Student: The target is an ATP-cone domain-containing protein from Candidatus Saccharibacteria.

Target sequence: MNKIVRVIKISNRDQEDFDSKKLQKSIDSACLSINLPKGESRQISNLVVHDVNKWLNNKEVITSRDIRQAAYEKLLIYQPDAAYIYKQYKNII

Starting nanobody: ELQLVESGGGLVQAGGSLTVSCAASGDISNILMMGWSRQAPGKERELVAEIFPDGGTDYADTVKGRFTISRDNAKNTLYLQMNSLKPEDTAMYYCAAGQRKRRRVRFHWGQGTQVTVSG

Folding the sequences together gives this model.
């Protein structure tokens, strides 16, 4: 079963398929910016992406803002300092 | 405290199979993910596979289709079944677990088990 979630960009209303790798890299960057070790940063970012993918299971179309908020909420549970950095990013997925 | 002990490493011919195990003991509460990482000589440690409490898995591209991660909850043991092994799979394999402590995830690592693929 192939599941594709389309993302509506807030800034220009473009649509694109959800790219979990792009989200992973954004979370990873936030974790690295607070000096988490690379190994732990990767594991946390993968965990957040896993949680977001699970949250997306019953969705076909979603906004980039909704994904950003979901990712922020999950990251906040695991590493609050990284979550606050992630919240400051202008462009996510 | 959560403790992780790897076993099952060894020498295997290219194309062969090997399963490594990781026994978890001590405080095993609130584990949010377990996984395997590997470190070859002169290289950085890389994540190979991980498994989440709901059974979901994720694999590095270099091992997809060849490696399978699984967990036996009754034995608190994580497995990595490695098939179609290549010399480039030679590395020290480490078990890791992310455990929620209060408001943070704390990572625990085992001491590793060596896998050597010859040929």
């Amino acid at each position: 079963m192939n599941k594709i979630v389309r993302v509506i960009k807030i800034s220009n209303r473009d649509q694109e398929d959800f790219d979990s790798k792009k989200l992973q890299k954004s979370i990873d960057s936030a974790c690295l910016s607070i000096n988490l070790p690379k190994g732990e940063s990767r594991q946390i970012s993968n965990l957040v992406v896993h949680d977001v993918n699970k949250w997306l299971n019953n969705k076909e179309v979603i906004t980039s803002r909704d994904i950003r908020q979901a990712a922020y909420e999950k990251l906040l549970i695991y590493q609050p300092d990284a979550a606050y950095i992630y919240k400051q990013y202008k462009n996510i997925i | 405290e959560l403790q992780l002990v790897e076993s099952g490493g060894g020498l295997v011919q290219a194309g062969g199979s090997l399963t490594v195990s990781c026994a978890a003991s001590g405080d095993i509460s609130n584990i949010l993910m377990m996984g395997w990482s590997r470190q070859a000589p002169g290289k950085e440690r890389e994540l190979v596979a991980e498994i989440f409490p709901d059974g979901g898995t994720d694999y590095a591209d270099t091992v997809k289709g060849r490696f399978t991660i699984s967990r036996d909850n009754a034995k608190n043991t994580l497995y990595l079944q490695m098939n179609s092994l290549k010399p480039e799979d030679t590395a020290m394999y480490y078990c890791a677990a992310g455990q929620r402590k209060r408001r943070r995830v704390r990572f625990h690592w085992g001491q590793g088990t060596q896998v050597t693929v010859s040929g």

Tutor: All structures and binding effects here are predicted by computation rather than measured in a laboratory.

Student: What do E50N and D58S, both in the binder's CDR2, do?

Tutor: Predicted affinity rises, making this variant the running best. Asn50 keeps the hydrogen bond that Glu50 makes to target Asn46 but gives up the packing, while position 58 only grazes Asn46 either way. Binder Leu47 gains contact with target Arg42. Shedding negative charge may help, though neither substitution can be credited alone.

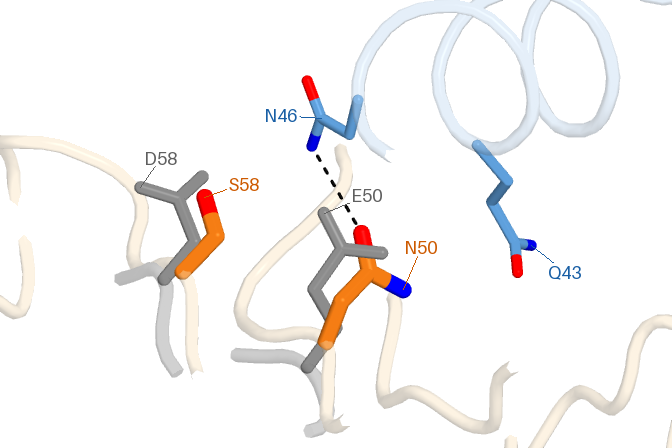
E50N and D58S near target Gln43 and Asn46, with old side chains gray, new ones orange and target residues blue. In every panel, a dashed line is a polar contact in that particular model; the discussion ignores those that don't recur across predictions.

Student: What about M33L in CDR1?

Tutor: The modelled interface improves, and Leu33 is kept. Like methionine, it rests against target Gln43 and Leu47. The gains lie elsewhere: binder Asn50 hydrogen-bonds to target Gln43, binder Arg100 bonds to the backbone of target Ile77, and binder Val105 meets target Ile44. The shorter, branched leucine may let the surfaces settle together.

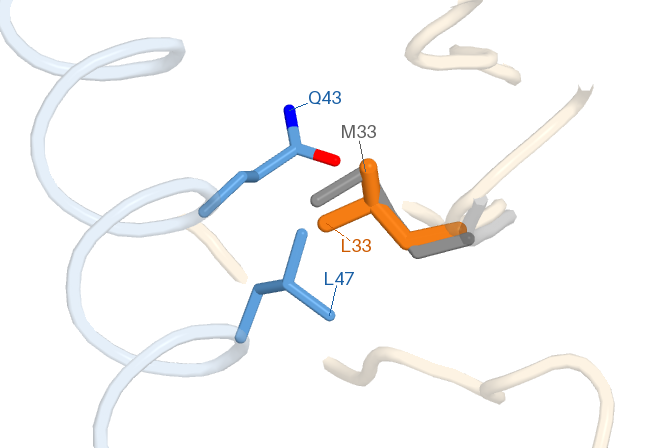
M33L beside target Gln43 and Leu47.

Student: And F52T in CDR2?

Tutor: It ranks far lower than the running best. The Phe52 ring lies across target Asn46, Leu47 and His50, and with threonine the binder has no reliable placement. A small polar side chain probably cannot cover that stretch of helix.

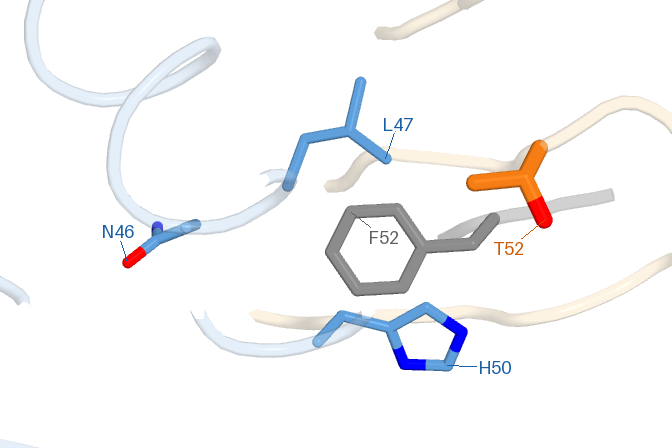
F52T with target Asn46, Leu47 and His50.

Student: How does G56T, in the same loop, fare?

Tutor: Computed binding goes down sharply. Gly56 only brushes target His50, and threonine adds a hydrogen bond to it, but binder Leu33 loses target Leu47 and binder Val105 loses target Ile44. A side chain here may shift the binder or reshape the loop, costing more than the bond repays.

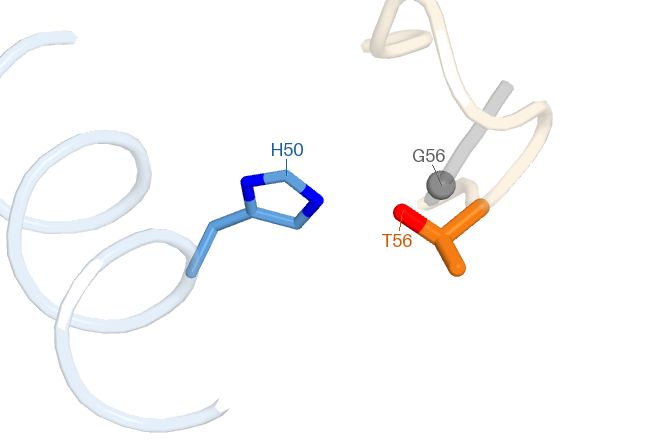
G56T next to target His50.

Student: What happens with F107Y in CDR3?

Tutor: It is predicted to be strongly deleterious. Phe107 nestles against target Glu40, Gln43 and Ile44, whereas the tyrosine variant cannot be positioned with confidence. Tyrosine adds only a hydroxyl, so the site may lack room or a polar partner for it.

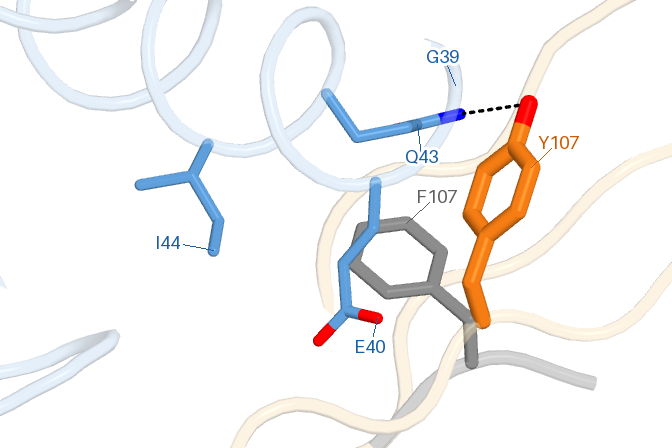
F107Y among target Gly39, Glu40, Gln43 and Ile44.

Student: Suppose CDR2 takes N50E and F52N together.

Tutor: Predicted affinity falls steeply. In the running best, Asn50 hydrogen-bonds to target Gln43 and Asn46, with Phe52 covering the helix alongside. The variant's pose is too uncertain to read contacts from. Losing the ring could be enough, judging by F52T, but glutamate may contribute.

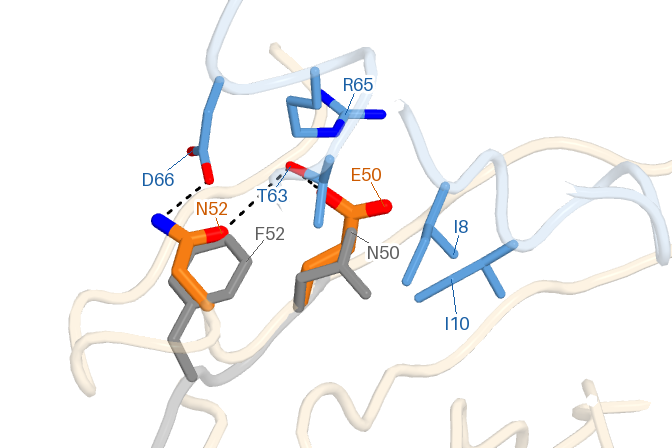
N50E and F52N, with the old binder laid onto the new pose, near target Ile8, Ile10, Thr63, Arg65 and Asp66.

Student: What does V105Q do in CDR3?

Tutor: The modelled interface deteriorates badly. Val105 sits against target Ile44 and Tyr78, and its backbone hydrogen-bonds to that of Tyr78. Glutamine yields no dependable pose. It could make the same backbone bond in principle, so its longer, polar side chain is the likely mismatch with this hydrophobic patch.

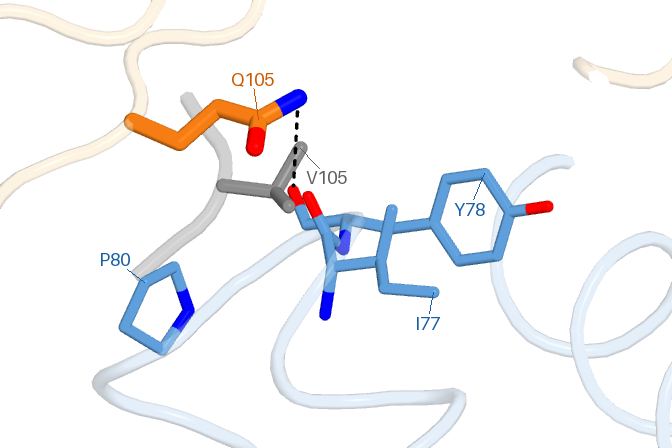
V105Q, with the old binder laid onto the new pose, near target Ile77, Tyr78 and Pro80.

Student: How about G56Q in CDR2 with A96L in CDR3?

Tutor: That variant ranks far lower. Gln56 packs against target His50 and Leu96 against target Gln43, where the smaller residues hardly reach. However, binder Leu47 loses Gln43, and binder Val105 loses target Ile44. Added bulk seems to displace existing packing, though either substitution could be responsible.

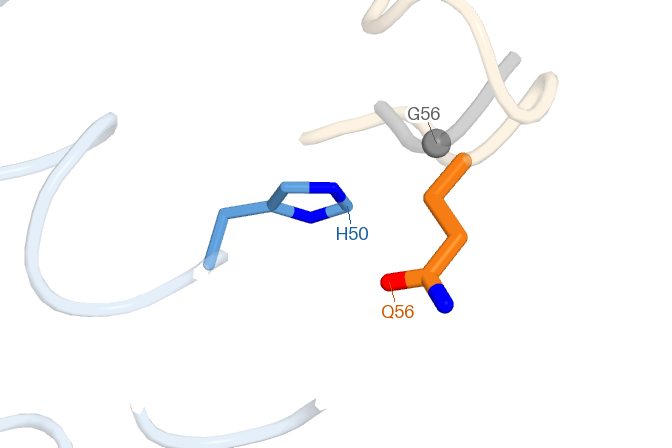
G56Q beside target His50.

Student: And L33M in CDR1 with N50E in CDR2, restoring the starting residues there?

Tutor: Computed binding drops a long way. Met33 touches target Leu47 but lacks leucine's packing against target Gln43. Glu50 bonds to and packs against target Asn46, without asparagine's bond to Gln43. Binder Val105 also leaves target Ile44. This suggests that Leu33 and Asn50 together hold the region around Gln43 better.

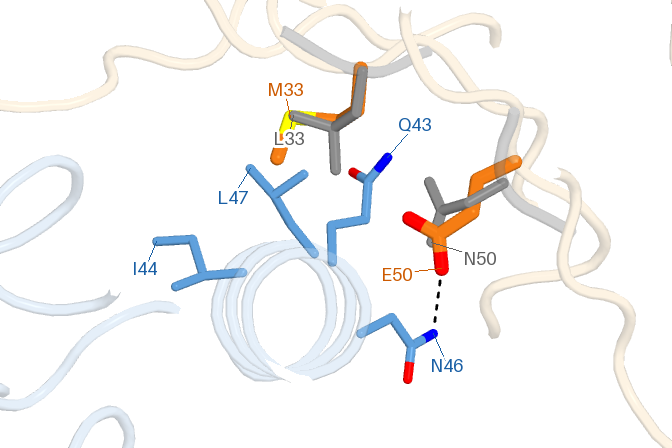
L33M and N50E with target Gln43, Ile44, Asn46 and Leu47.

Student: What comes of pairing F52V and G56Y in CDR2?

Tutor: The pair is predicted to be highly deleterious, and no trustworthy pose emerges. Valine is hydrophobic but probably too small to replace the ring over target Asn46, Leu47 and His50. Tyrosine puts bulk where glycine just skims His50. Both positions fare poorly when substituted alone, so both may matter.

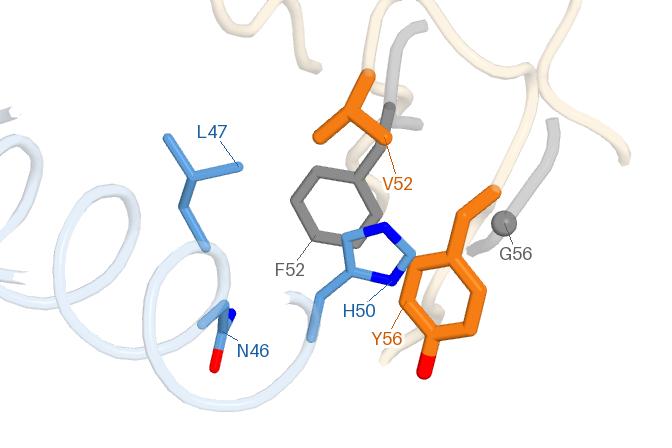
F52V and G56Y near target Asn46, Leu47 and His50.

Student: What is the effect of R103G in CDR3?

Tutor: Predicted affinity rises, and Gly103 joins the running best. Arginine makes only glancing contact with target Ile77, Tyr78 and Pro80, and glycine is similarly peripheral to target Leu76, Ile77 and Pro80. The contacts do not explain the gain.

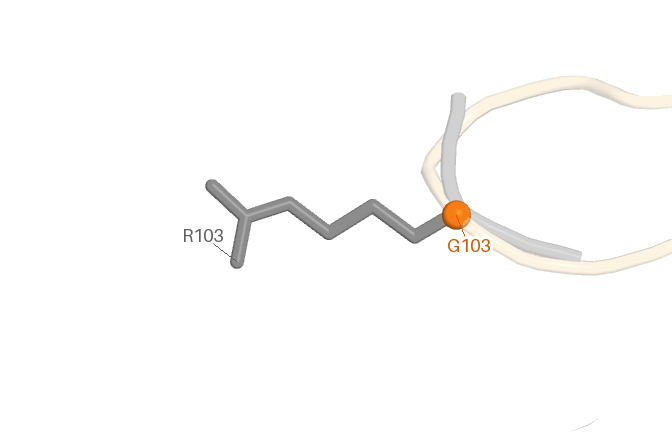
R103G, with no target residue close enough to be drawn.

Student: How do S58R in CDR2 and R100L in CDR3 perform?

Tutor: The variant ranks higher, so both are carried forward. Ser58 scarcely reaches target Asn46, while Arg58 hydrogen-bonds to it and lies against both it and target Val49. Leu100 keeps the packing against target Ile77 but loses arginine's bond to its backbone. The longer reach at 58 is a plausible cause, although the substitutions come together.

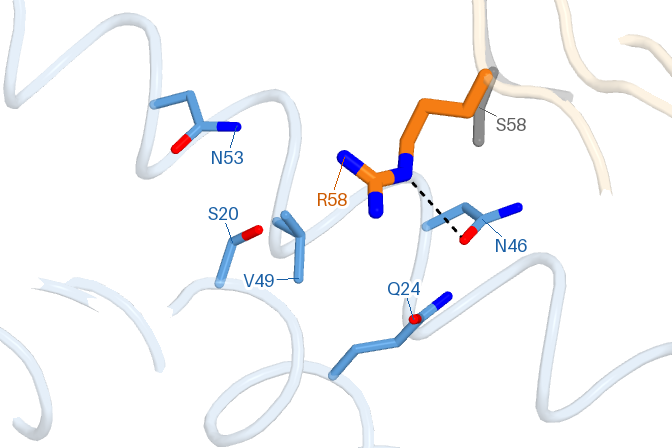
S58R with target Ser20, Gln24, Asn46, Val49 and Asn53.

Student: What about D54G in CDR2 plus G103A in CDR3?

Tutor: The modelled interface deteriorates severely, leaving the binder's placement uncertain. Asp54 hydrogen-bonds to target His50 and forms a salt bridge with target Lys54, and glycine has no side chain to do either. Gly103 only skirts target Ile77 and Pro80. The lost carboxylate is the likelier cause, but alanine could also alter CDR3's shape.

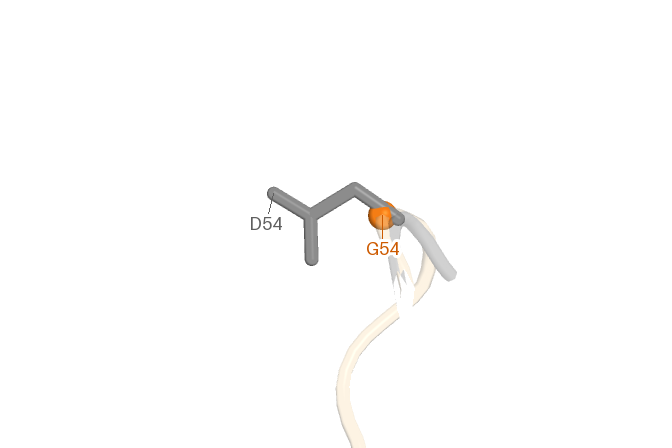
D54G, with the old binder laid onto the new pose and no target residue close enough to be drawn.

Student: And L33S in CDR1 with R104V in CDR3?

Tutor: Predicted affinity falls greatly. Ser33 hardly meets target Gln43, whereas leucine packs against it and target Leu47. Position 104 stays marginal, near target Ile77 to Gln79. Binder Leu47 picks up target Asn46, but binder Val105 loses target Ile44. The contacts point toward lost hydrophobic bulk at 33, without isolating it.

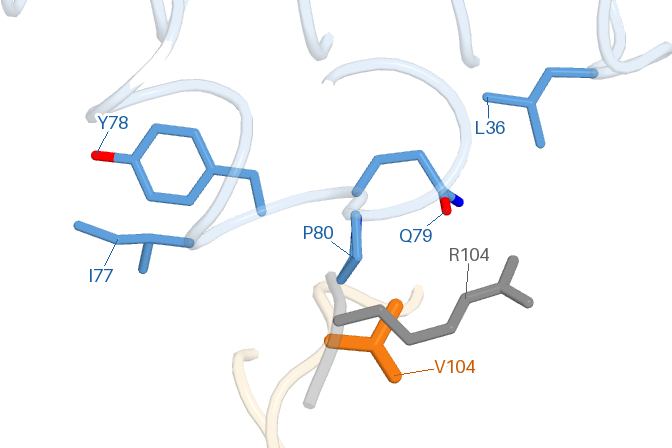
R104V near target Leu36, Ile77, Tyr78, Gln79 and Pro80.

Student: What does R58D in CDR2 do by itself?

Tutor: Computed binding goes down. Aspartate still hydrogen-bonds to target Asn46 but lacks arginine's packing there and against target Val49. Binder Asp61 loses its salt bridge to target Lys21, and binder Val105 and Trp109 stop packing against target Ile44 and Glu40, respectively. Arginine's length, charge or both appear to matter beyond the hydrogen bond.

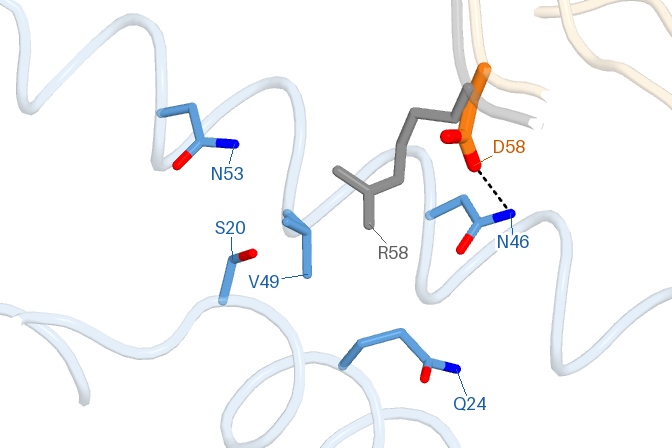
R58D with target Ser20, Gln24, Asn46, Val49 and Asn53.

Student: How does L33Q in CDR1 with R58T in CDR2 compare?

Tutor: It ranks lower. Gln33 hydrogen-bonds to the side chain and backbone of target Gln43 and still touches target Leu47. Thr58 retains the bond and packing with target Asn46 but misses target Val49. Binder Leu47 shifts from Gln43 to Asn46, which binder Phe52 loses. Binder Glu44 gains packing against target Lys38, while binder Trp109 loses its bond to target Glu40. The new polar bonds apparently do not offset the losses.

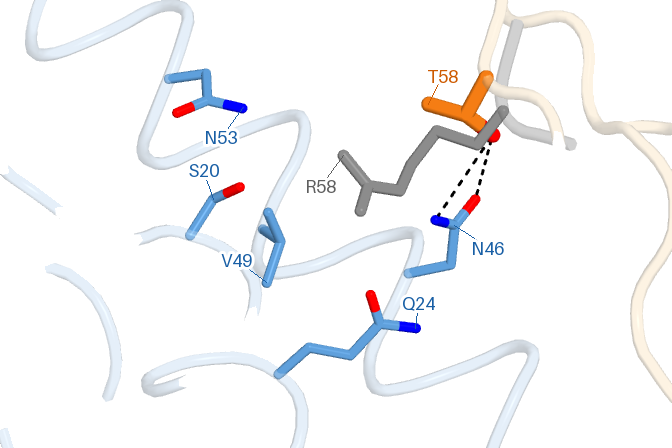
R58T with target Ser20, Gln24, Asn46, Val49 and Asn53.

Student: What if CDR2 carries F52R and R58G?

Tutor: That is predicted to be very deleterious, with no credible pose. It removes both the ring over target Asn46, Leu47 and His50 and the long side chain reaching target Val49. Arginine at 52 is large, but its flexible, charged chain probably replaces a ring poorly. The two effects cannot be separated.

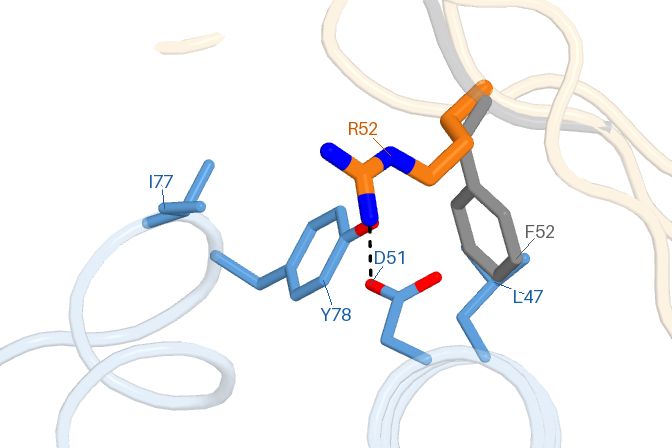
F52R, with the old binder laid onto the new pose, near target Leu47, Asp51, Ile77 and Tyr78.

Student: And N50E with F52N in CDR2, now that the binder has Arg58, Leu100 and Gly103?

Tutor: Predicted affinity again falls steeply, and the placement is unreliable. Those additions do not seem to compensate for replacing both Asn50, bonded to target Gln43 and Asn46, and the neighbouring Phe52 ring.

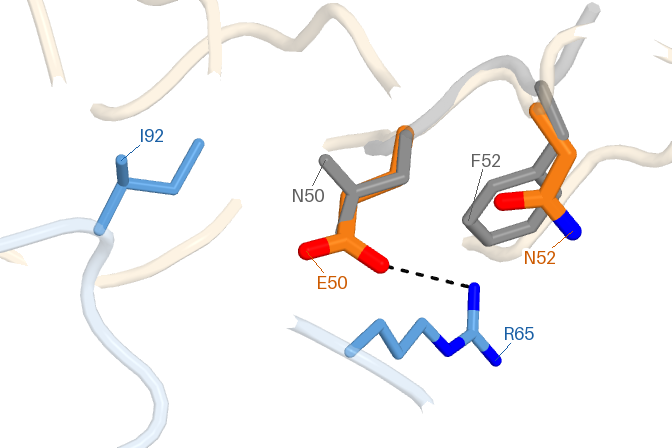
N50E and F52N, with the old binder laid onto the new pose, near target Arg65 and Ile92.

Student: Which design is best overall?

Tutor: The one carrying M33L, E50N, D58R (by way of serine), R100L and R103G. It ranks far higher than the start, and its interface is predicted with confidence.

Final sequence: ELQLVESGGGLVQAGGSLTVSCAASGDISNILLMGWSRQAPGKERELVANIFPDGGTRYADTVKGRFTISRDNAKNTLYLQMNSLKPEDTAMYYCAAGQLKRGRVRFHWGQGTQVTVSG

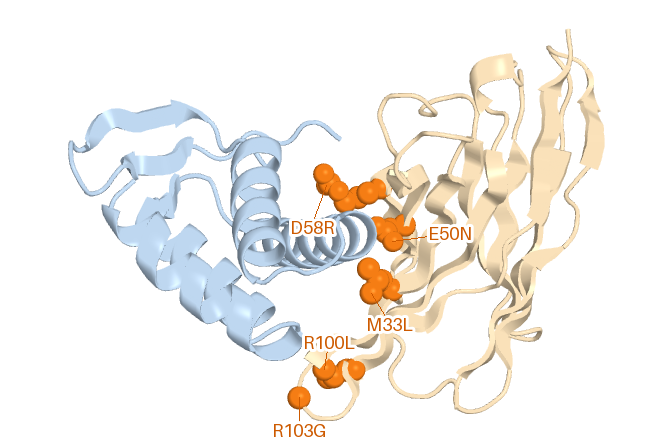
The whole final complex, with the target pale blue, the binder pale orange and side chains that differ from the start as orange spheres.

Student: So what does this target want from a binder?

Tutor: The predictions favor closely fitted hydrophobic side chains along the target helix from Glu40 to His50. On the binder, that means phenylalanine at 52 and 107, leucine at 33, and valine at 105, which also pairs its backbone with target Tyr78. Binder Leu32 and Leu47 add packing, though no variant tests them.

Around that core, they favor a neutral amide at binder position 50 for target Gln43 and Asn46, aspartate at 54 for target His50 and Lys54, and a long arginine at 58 for target Asn46 and Val49. The evidence for 50 and 54 comes only from paired substitutions. In the framework, Glu44 and Asp61 form salt bridges with target Lys38 and Lys21, and Trp109 meets target Glu40.

They also favor glycine at binder positions 56 and 103, and weigh against removing the ring at 52, adding a hydroxyl at 107, or making 105, and probably 33, polar. Above all, they disfavor gaining a local contact at the cost of established packing, such as that of binder Val105 against target Ile44.